Interviewer: How does a nanobody grip a surface where oily side chains on helices and strands lie among lysines and glutamines? That is the problem posed by this site on an actinomycete thioredoxin.

The target sequence is: MATMELTGENFKEAVSGSGTTVVDFWAAWCGPCRKFGPVFEKFADRHPGVLFGKVDIEAQPALAQAFQITSIPAVVAIRDKVVVYAKPGPLSEQALADLLARAESDAQA

The starting nanobody is: DVQLQESGGGLVQAGGSLRLSCAASGSLLSFLSVGWWRQAPGKEREFVARIILDDLKQLADSVKGRFTISIDSAENTLALQMNRLKPEDTAVYYCFAASGSQYWGQGTQVTVSS

Computed backbone of the complex, before any changes:
């Protein structure tokens, strides 16, 4: 239960709180997404103060279009209504940790 | 059919400011995202700033702290306030909007002289 399914119906509310949200854009047909998903979920288990969301781009094409997702998996990080990271490609556990540290540093600056 | 028209470009000295505006034929709030891209001579078009879902903002690293993006819903215009301009900000700036399809303006030239 460490990750949350994000949809057009709950996205704005989910990201409206204070703190950091990290989003994995994925699809069932995407082989690399199936490899990245467990990494993302394990990382989420260890960071309960951060909202980790997943967007199925087949079910949520409007969200994929809004972020101009053209290649998956893609990771987006949001802090206080600002997108602080948005790039295609899976992230290693260390890269996810670095991302959170950078997002926290931006909030203190 | 959505039409976007930029204005506010021009020649400015380094360190100066410009404010770009983009007028749209339809409501800017109805798009999934709206924003600005730029293209310098000999380079590919690059992202500058956008507003996503009429809520989230993103700026390119190269312009963070110097540029501000906003929508004036009463005037239905998208604005880009550009402060502390550098010669490397010289480019044609394009307004864009997305709602299933992408729509682009004609571009407005910004030239920053040293």
């Amino acid at each position: 239960m460490a990750t949350m399914e994000l949809t057009g119906e709950n996205f704005k509310e989910a990201v409206s709180g204070s703190g950091t949200t990290v989003v994995d854009f994925w699809a069932a047909w995407c082989g690399p997404c199936r490899k990245f998903g467990p990494v993302f979920e394990k990382f989420a288990d260890r960071h309960p103060g951060v909202l980790f969301g997943k967007v199925d781009i087949e079910a949520q094409p409007a969200l994929a279009q809004a972020f101009q997702i053209t290649s998956i998996p893609a990771v987006v990080a949001i802090r206080d209504k600002v997108v602080v990271y948005a790039k295609p490609g899976p992230l290693s556990e260390q890269a996810l940790a670095d991302l959170l540290a950078r997002a926290e540093s931006d909030a203190q600056a | 059919d959505v039409q976007l028209q930029e204005s506010g470009g021009g020649l400015v000295q380094a360190g100066g400011s410009l404010r770009l505006s983009c007028a749209a034929s339809g409501s800017l709030l109805s798009f999934l995202s709206v924003g600005w891209w730029r293209q310098a001579p000999g380079k590919e078009r690059e992202f500058v700033a956008r507003i996503i879902l009429d809520d989230l903002k993103q700026l390119a690293d190269s312009v963070k702290g110097r540029f501000t993006i906003s929508i004036d819903s009463a005037e239905n215009t998208l604005a880009l306030q550009m402060n502390r301009l550098k010669p490397e900000d010289t480019a044609v700036y394009y307004c864009f909007a997305a709602s299933g399809s992408q729509y682009w303006g004609q571009g407005t030239q910004v030239t920053v002289s040293s």

Designer: It has to cover the nonpolar groups while leaving the polar ones with partners or water. The structures and binding outcomes here all come from calculation, and none is measured. Numbering runs sequentially along each chain, without an antibody scheme. Each mutant carries substitutions in the binder and is compared with the parent, the best design so far.

Interviewer: What happens with isoleucine in place of Gln58, in CDR2?

Designer: It is predicted to impair binding severely. Gln58 rests against target Val83, and the mutant has no reliable placement. An oily neighbor evidently does not guarantee that a branched hydrophobic side chain fits.

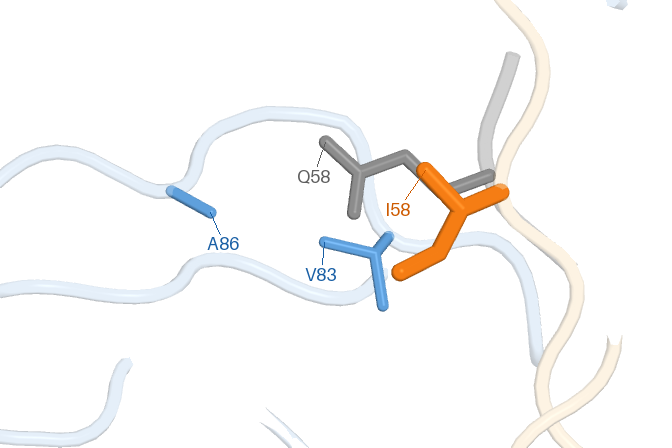
Isoleucine in place of Gln58 near target Val83 and Ala86, with the old side chain gray, the new one orange and target residues blue. Throughout, dashed lines are the polar contacts of just the one model drawn; only those that persist from model to model count as bonds in the text.

Interviewer: And lysine in place of Arg50, threonine in place of Phe96 and alanine in place of Gly100?

Designer: That mutant scores below the parent. Lys50 keeps arginine's hydrogen bond to target Gln68 but loses the packing and backbone bond at target Phe67. Thr96 gives up contact with Gln68, while the Ala100 backbone bonds to target Gln65. The losses may outweigh the gain, though no substitution is isolated.

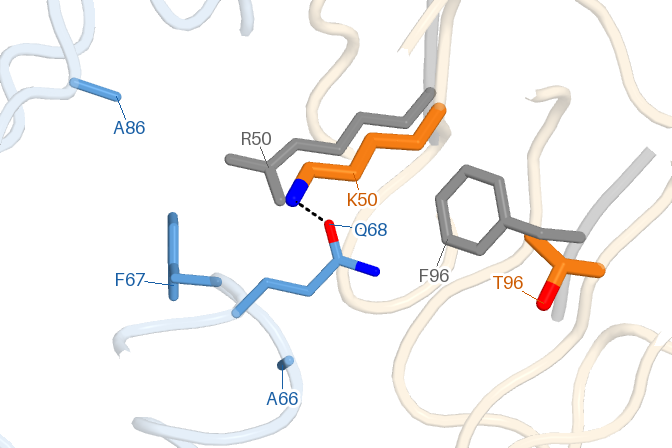
Lysine in place of Arg50 and threonine in place of Phe96, near target Phe67 and Gln68.

Interviewer: What about threonine in place of Lys57?

Designer: It is predicted to be tolerated, with no gain, so the parent stays. Either residue pairs its backbone with those of target Lys81 and Val83, which probably leaves the side chain little to do.

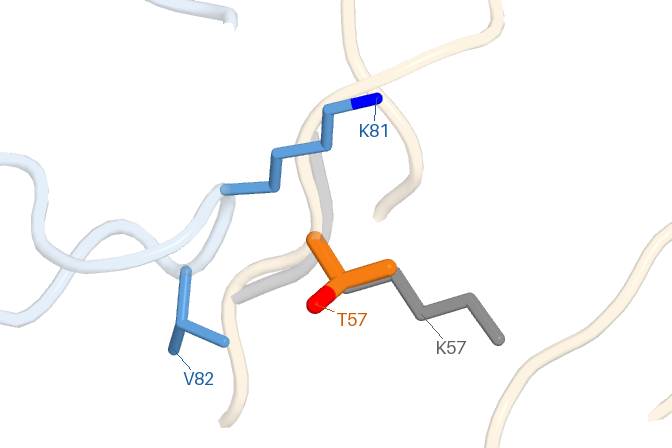
Threonine in place of Lys57, beside target Lys81 and Val82.

Interviewer: Tyrosine in place of Ile52?

Designer: The calculation strongly disfavors it. Ile52 nestles against target Ala66 and Phe67, whereas the mutant cannot be placed with confidence. The ring may be too large for that space.

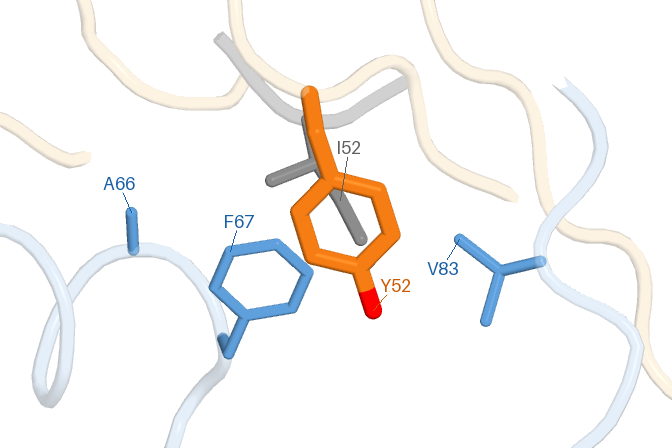
Tyrosine in place of Ile52, near target Ala66, Phe67 and Val83.

Interviewer: How does isoleucine in place of Leu53 fare?

Designer: It scores far below the parent. Leu53 touches target Phe11 and Ala66 and bonds through its backbone to target Lys12; isoleucine keeps only Phe11. Binder Leu56 also loses target Val83, and gains elsewhere, including a salt bridge from binder Asp54 to Lys12, do not compensate. Branching nearer the backbone seems to spoil the fit.

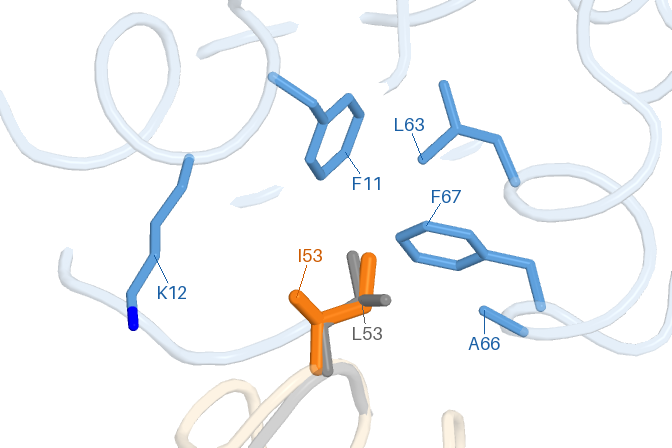
Isoleucine in place of Leu53, near target Phe11, Lys12 and Ala66.

Interviewer: And tyrosine in place of Leu53?

Designer: This is predicted to destabilize the complex greatly. Tyrosine reaches target Phe11 and Leu63 but loses Ala66 and the Lys12 bond. Despite some new contacts nearby, binder Leu32 loses target Gln65 and binder Leu56 loses target Val83. Both replacements suggest that shape matters here beyond oiliness.

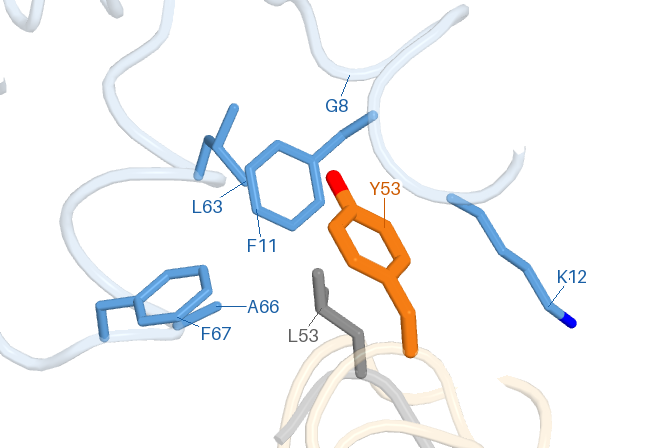
Tyrosine in place of Leu53, near target Phe11, Leu63 and Ala66.

Interviewer: What of glutamate in place of Asp55, isoleucine in place of Leu56 and threonine in place of Ser99?

Designer: Together they are predicted to improve binding, and this becomes the parent. Leu56 lies against target Phe67, Ile78, Lys81 and Val83; Ile56 instead meets the wholly nonpolar Phe11, Val15 and Ile78. Glu55 touches target Lys12 and Lys81 without aspartate's salt bridge, and Thr99 grazes target Gln65. Binder Asp54 gains a salt bridge to Lys12, while binder Arg50 shifts from target Phe67 toward Gln68. Better hydrophobic packing is plausible, but the credit belongs to the set.

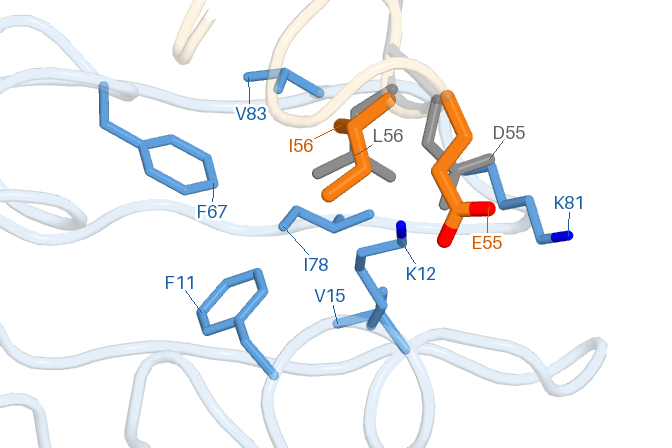
Isoleucine in place of Leu56 and glutamate in place of Asp55, near target Phe11, Lys12, Val15, Ile78 and Lys81.

Interviewer: Tyrosine in place of Leu32, leucine in place of Ile52 and serine in place of Asp54?

Designer: The combination is predicted to be very damaging, and no dependable arrangement emerges. In the parent, Leu32 covers target Ala62, Gln65 and Ala66, Ile52 sits on the same helix, and Asp54 pairs with target Lys12. Disturbed helix packing may be responsible, but the effects cannot be separated.

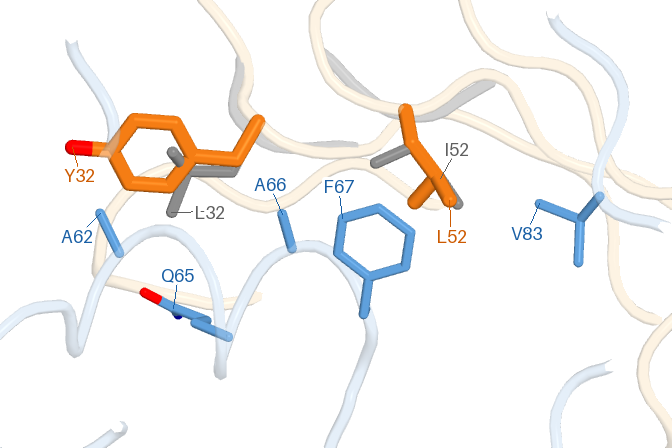
Tyrosine in place of Leu32 and leucine in place of Ile52, near target Ala62, Gln65, Ala66 and Phe67.

Interviewer: In CDR3, what does asparagine in place of Gln102 do?

Designer: It is favored by the calculation and carried forward. Gln102 only brushes target Gln68, whereas Asn102 hydrogen-bonds to target Gln65. Being one carbon shorter may position the amide better.

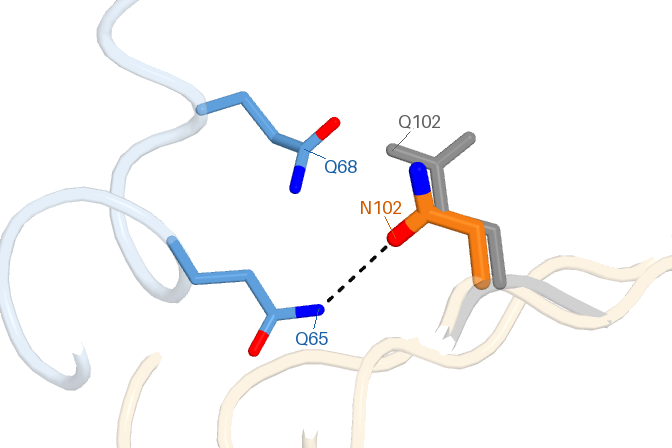
Asparagine in place of Gln102, near target Gln65 and Gln68.

Interviewer: Glycine in place of Asp54?

Designer: It scores about level with the parent, which is retained. The salt bridge to target Lys12 disappears, and glycine makes no lasting contact. That charge pair apparently adds little, perhaps because water competes for both partners.

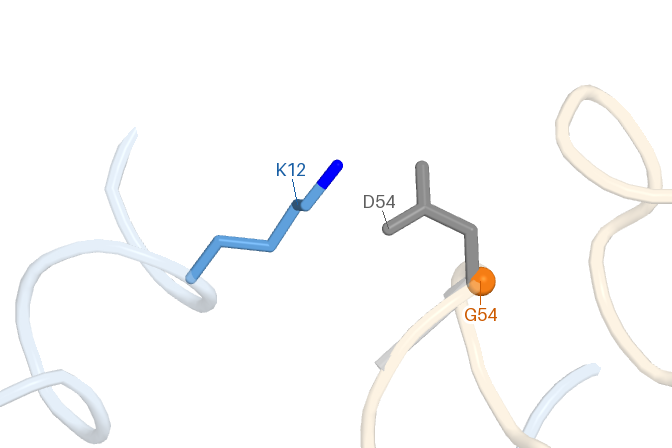
Glycine in place of Asp54, near target Lys12.

Interviewer: And isoleucine in place of Lys57?

Designer: Predicted binding is essentially unchanged, and the parent stays. The backbone bonds to target Lys81 and Val83 persist, as with threonine, again suggesting that the main chain does the work.

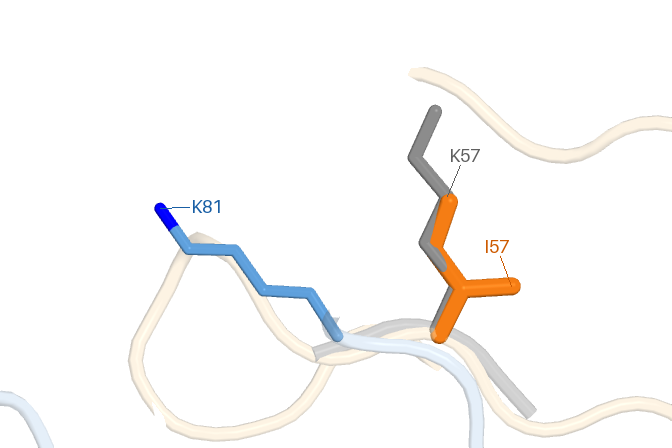
Isoleucine in place of Lys57, beside target Lys81.

Interviewer: What about asparagine in place of Leu53, valine in place of Gln58 and tyrosine in place of Phe96?

Designer: This mutant is heavily disfavored by the calculation, with no trustworthy bound structure. In the parent, Leu53 meets target Phe11, Lys12 and Ala66, Gln58 meets target Val83, and Phe96 meets target Gln68. The earlier single mutants cast suspicion on positions 53 and 58 without settling the cause.

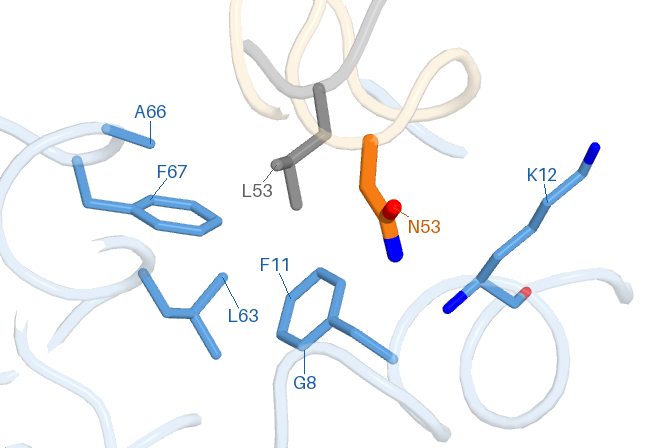
Asparagine in place of Leu53, near target Phe11, Lys12 and Ala66.

Interviewer: Isoleucine in place of Leu28, threonine in place of Lys57 and serine in place of Gly100?

Designer: The set is predicted to be advantageous and becomes the parent. Position 28 has no persistent contact either way, and Thr57 keeps the backbone pairing. The backbone bond to target Gln65 passes from binder position 100 to Thr99. Binder Arg50 regains its packing and hydrogen bond at target Phe67, while some packing elsewhere is lost. Thr57 alone is neutral in an earlier parent, so the others may matter more, but the contacts offer no clear explanation.

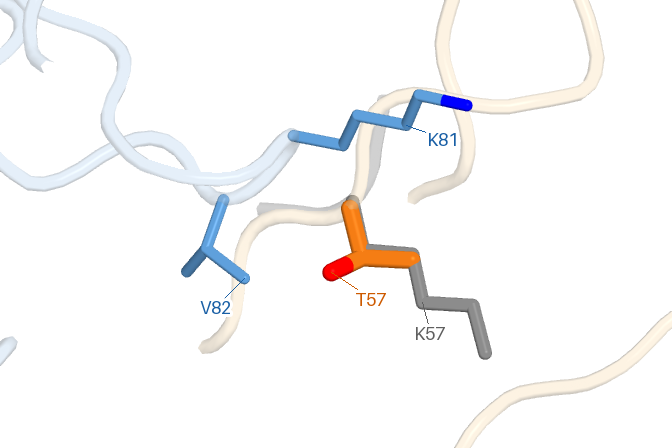
Threonine in place of Lys57, with target Lys81 and Val82.

Interviewer: How about tryptophan in place of Ser33, asparagine in place of Ala98 and threonine in place of Asn102?

Designer: They are predicted to impair binding. Trp33 trades serine's bond to the target Ala66 backbone for packing against Ala66 and Gln68. Asn98 adds a bond to target Gln65, but Thr102 loses the parent's bonds to both Gln65 and Gln68. Binder Arg50 also leaves target Phe67 for its neighbors, and binder Phe96 loses Gln68. The new contacts seem a poor exchange for the existing polar network.

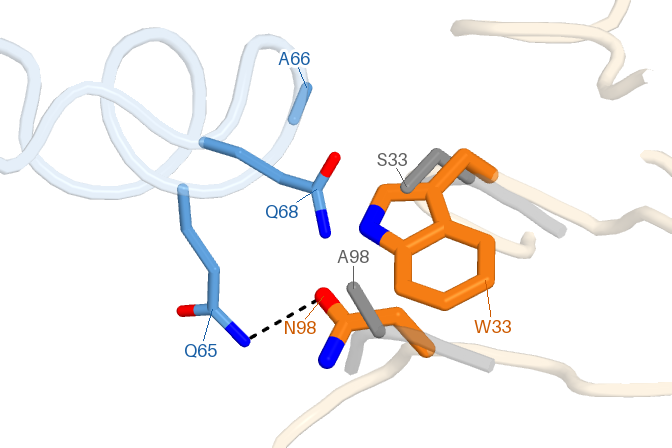
Tryptophan in place of Ser33 and asparagine in place of Ala98, near target Gln65, Ala66 and Gln68.

Interviewer: Leucine in place of Phe96?

Designer: It is predicted to be tolerated but is not adopted. Leucine only skims target Gln68, where the ring rests, while binder Arg50 moves its packing from target Phe67 to Gln68 and binder Ser33 settles against target Ala66. The aromatic ring appears dispensable.

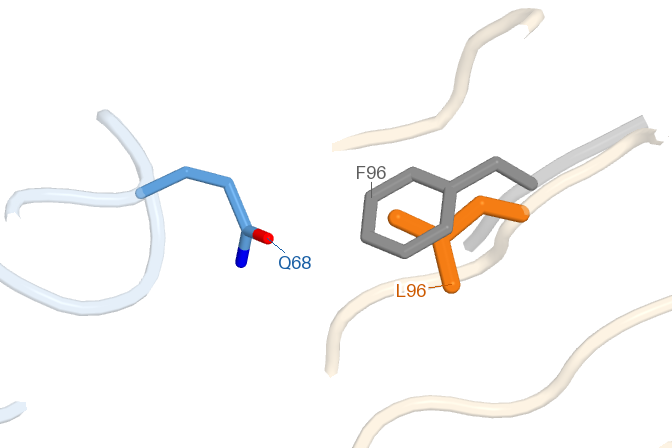
Leucine in place of Phe96, near target Gln68.

Interviewer: And threonine in place of Ile56?

Designer: It is predicted to destabilize the complex sharply. Ile56 contacts target Phe11, Val15 and Ile78, and the mutant finds no convincing position. Threonine is similarly branched but smaller, and its hydroxyl would probably lack a partner in that oily patch.

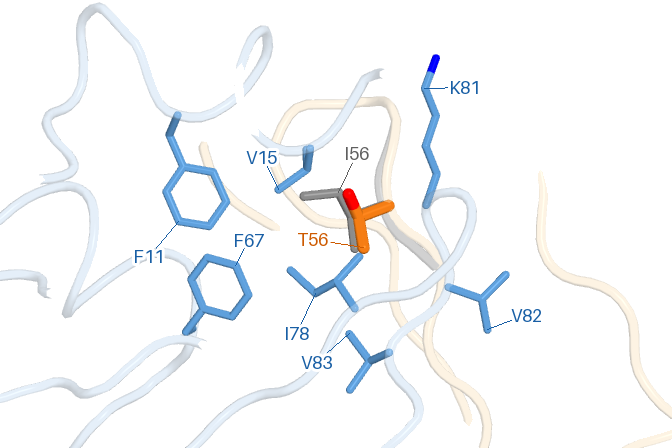
Threonine in place of Ile56, laid onto the parent's pose near target Phe11, Val15 and Ile78.

Interviewer: What about isoleucine in place of Thr57, glycine in place of Thr99 and aspartate in place of Asn102?

Designer: That mutant scores below the parent. Positions 57 and 99 keep their backbone bonds, but Asp102 holds only target Gln65, losing Gln68, and binder Arg50 loses target Phe67. Aspartate's side chain cannot donate a hydrogen bond as asparagine's can, which may contribute, as may glycine's flexibility.

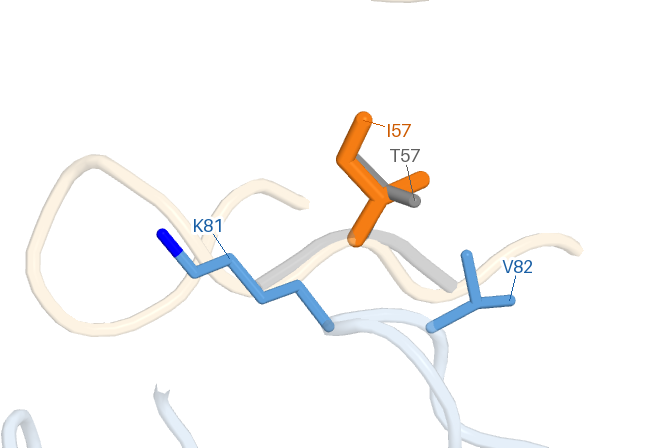
Isoleucine in place of Thr57, beside target Lys81 and Val82.

Interviewer: Which design comes out best overall?

Designer: The current parent, which scores far above the start and has a confidently predicted interface. It carries Ile28, Glu55, Ile56, Thr57, Thr99, Ser100 and Asn102.

Its sequence is: DVQLQESGGGLVQAGGSLRLSCAASGSILSFLSVGWWRQAPGKEREFVARIILDEITQLADSVKGRFTISIDSAENTLALQMNRLKPEDTAVYYCFAATSSNYWGQGTQVTVSS

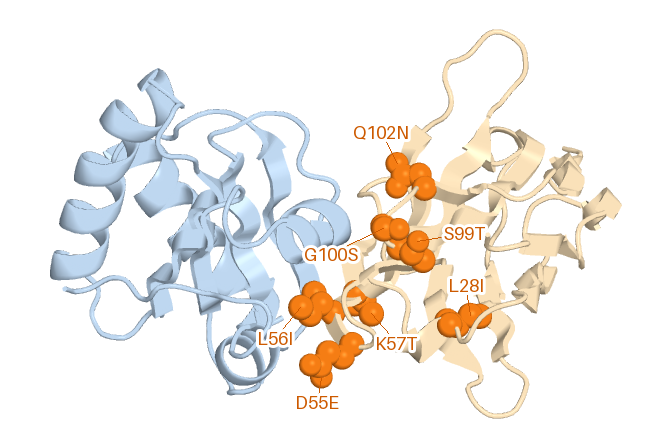
The whole final complex, with the target pale blue, the binder pale orange and side chains that differ from the start as orange spheres.

Interviewer: So what does this target want from a binder?

Designer: The predictions favor a closely fitted aliphatic core in CDR2: Ile52 against target Ala66 and Phe67, Leu53 across target Phe11 and Ala66, and Ile56 on target Phe11, Val15 and Ile78. Binder Leu32 extends the cover along the helix, and Gln58 is best kept against target Val83.

Around that core, they favor well-placed hydrogen bonds. Binder Ser33 and Arg50 reach the target backbone at Ala66 and Phe67, and the short amide of binder Asn102 suits target Gln65 and Gln68. Binder position 57 pairs through its backbone and accepts lysine, threonine or isoleucine. Position 96 accepts leucine, and the salt bridge from position 54 appears optional.

The changes to avoid, by these predictions, are a bulky ring at binder position 52, reshaping the leucine at 53, a small polar residue at 56 and branching near the backbone at 58. Even exchanging leucine for isoleucine can greatly alter modelled binding, so hydrophobic side chains need to match this surface in shape.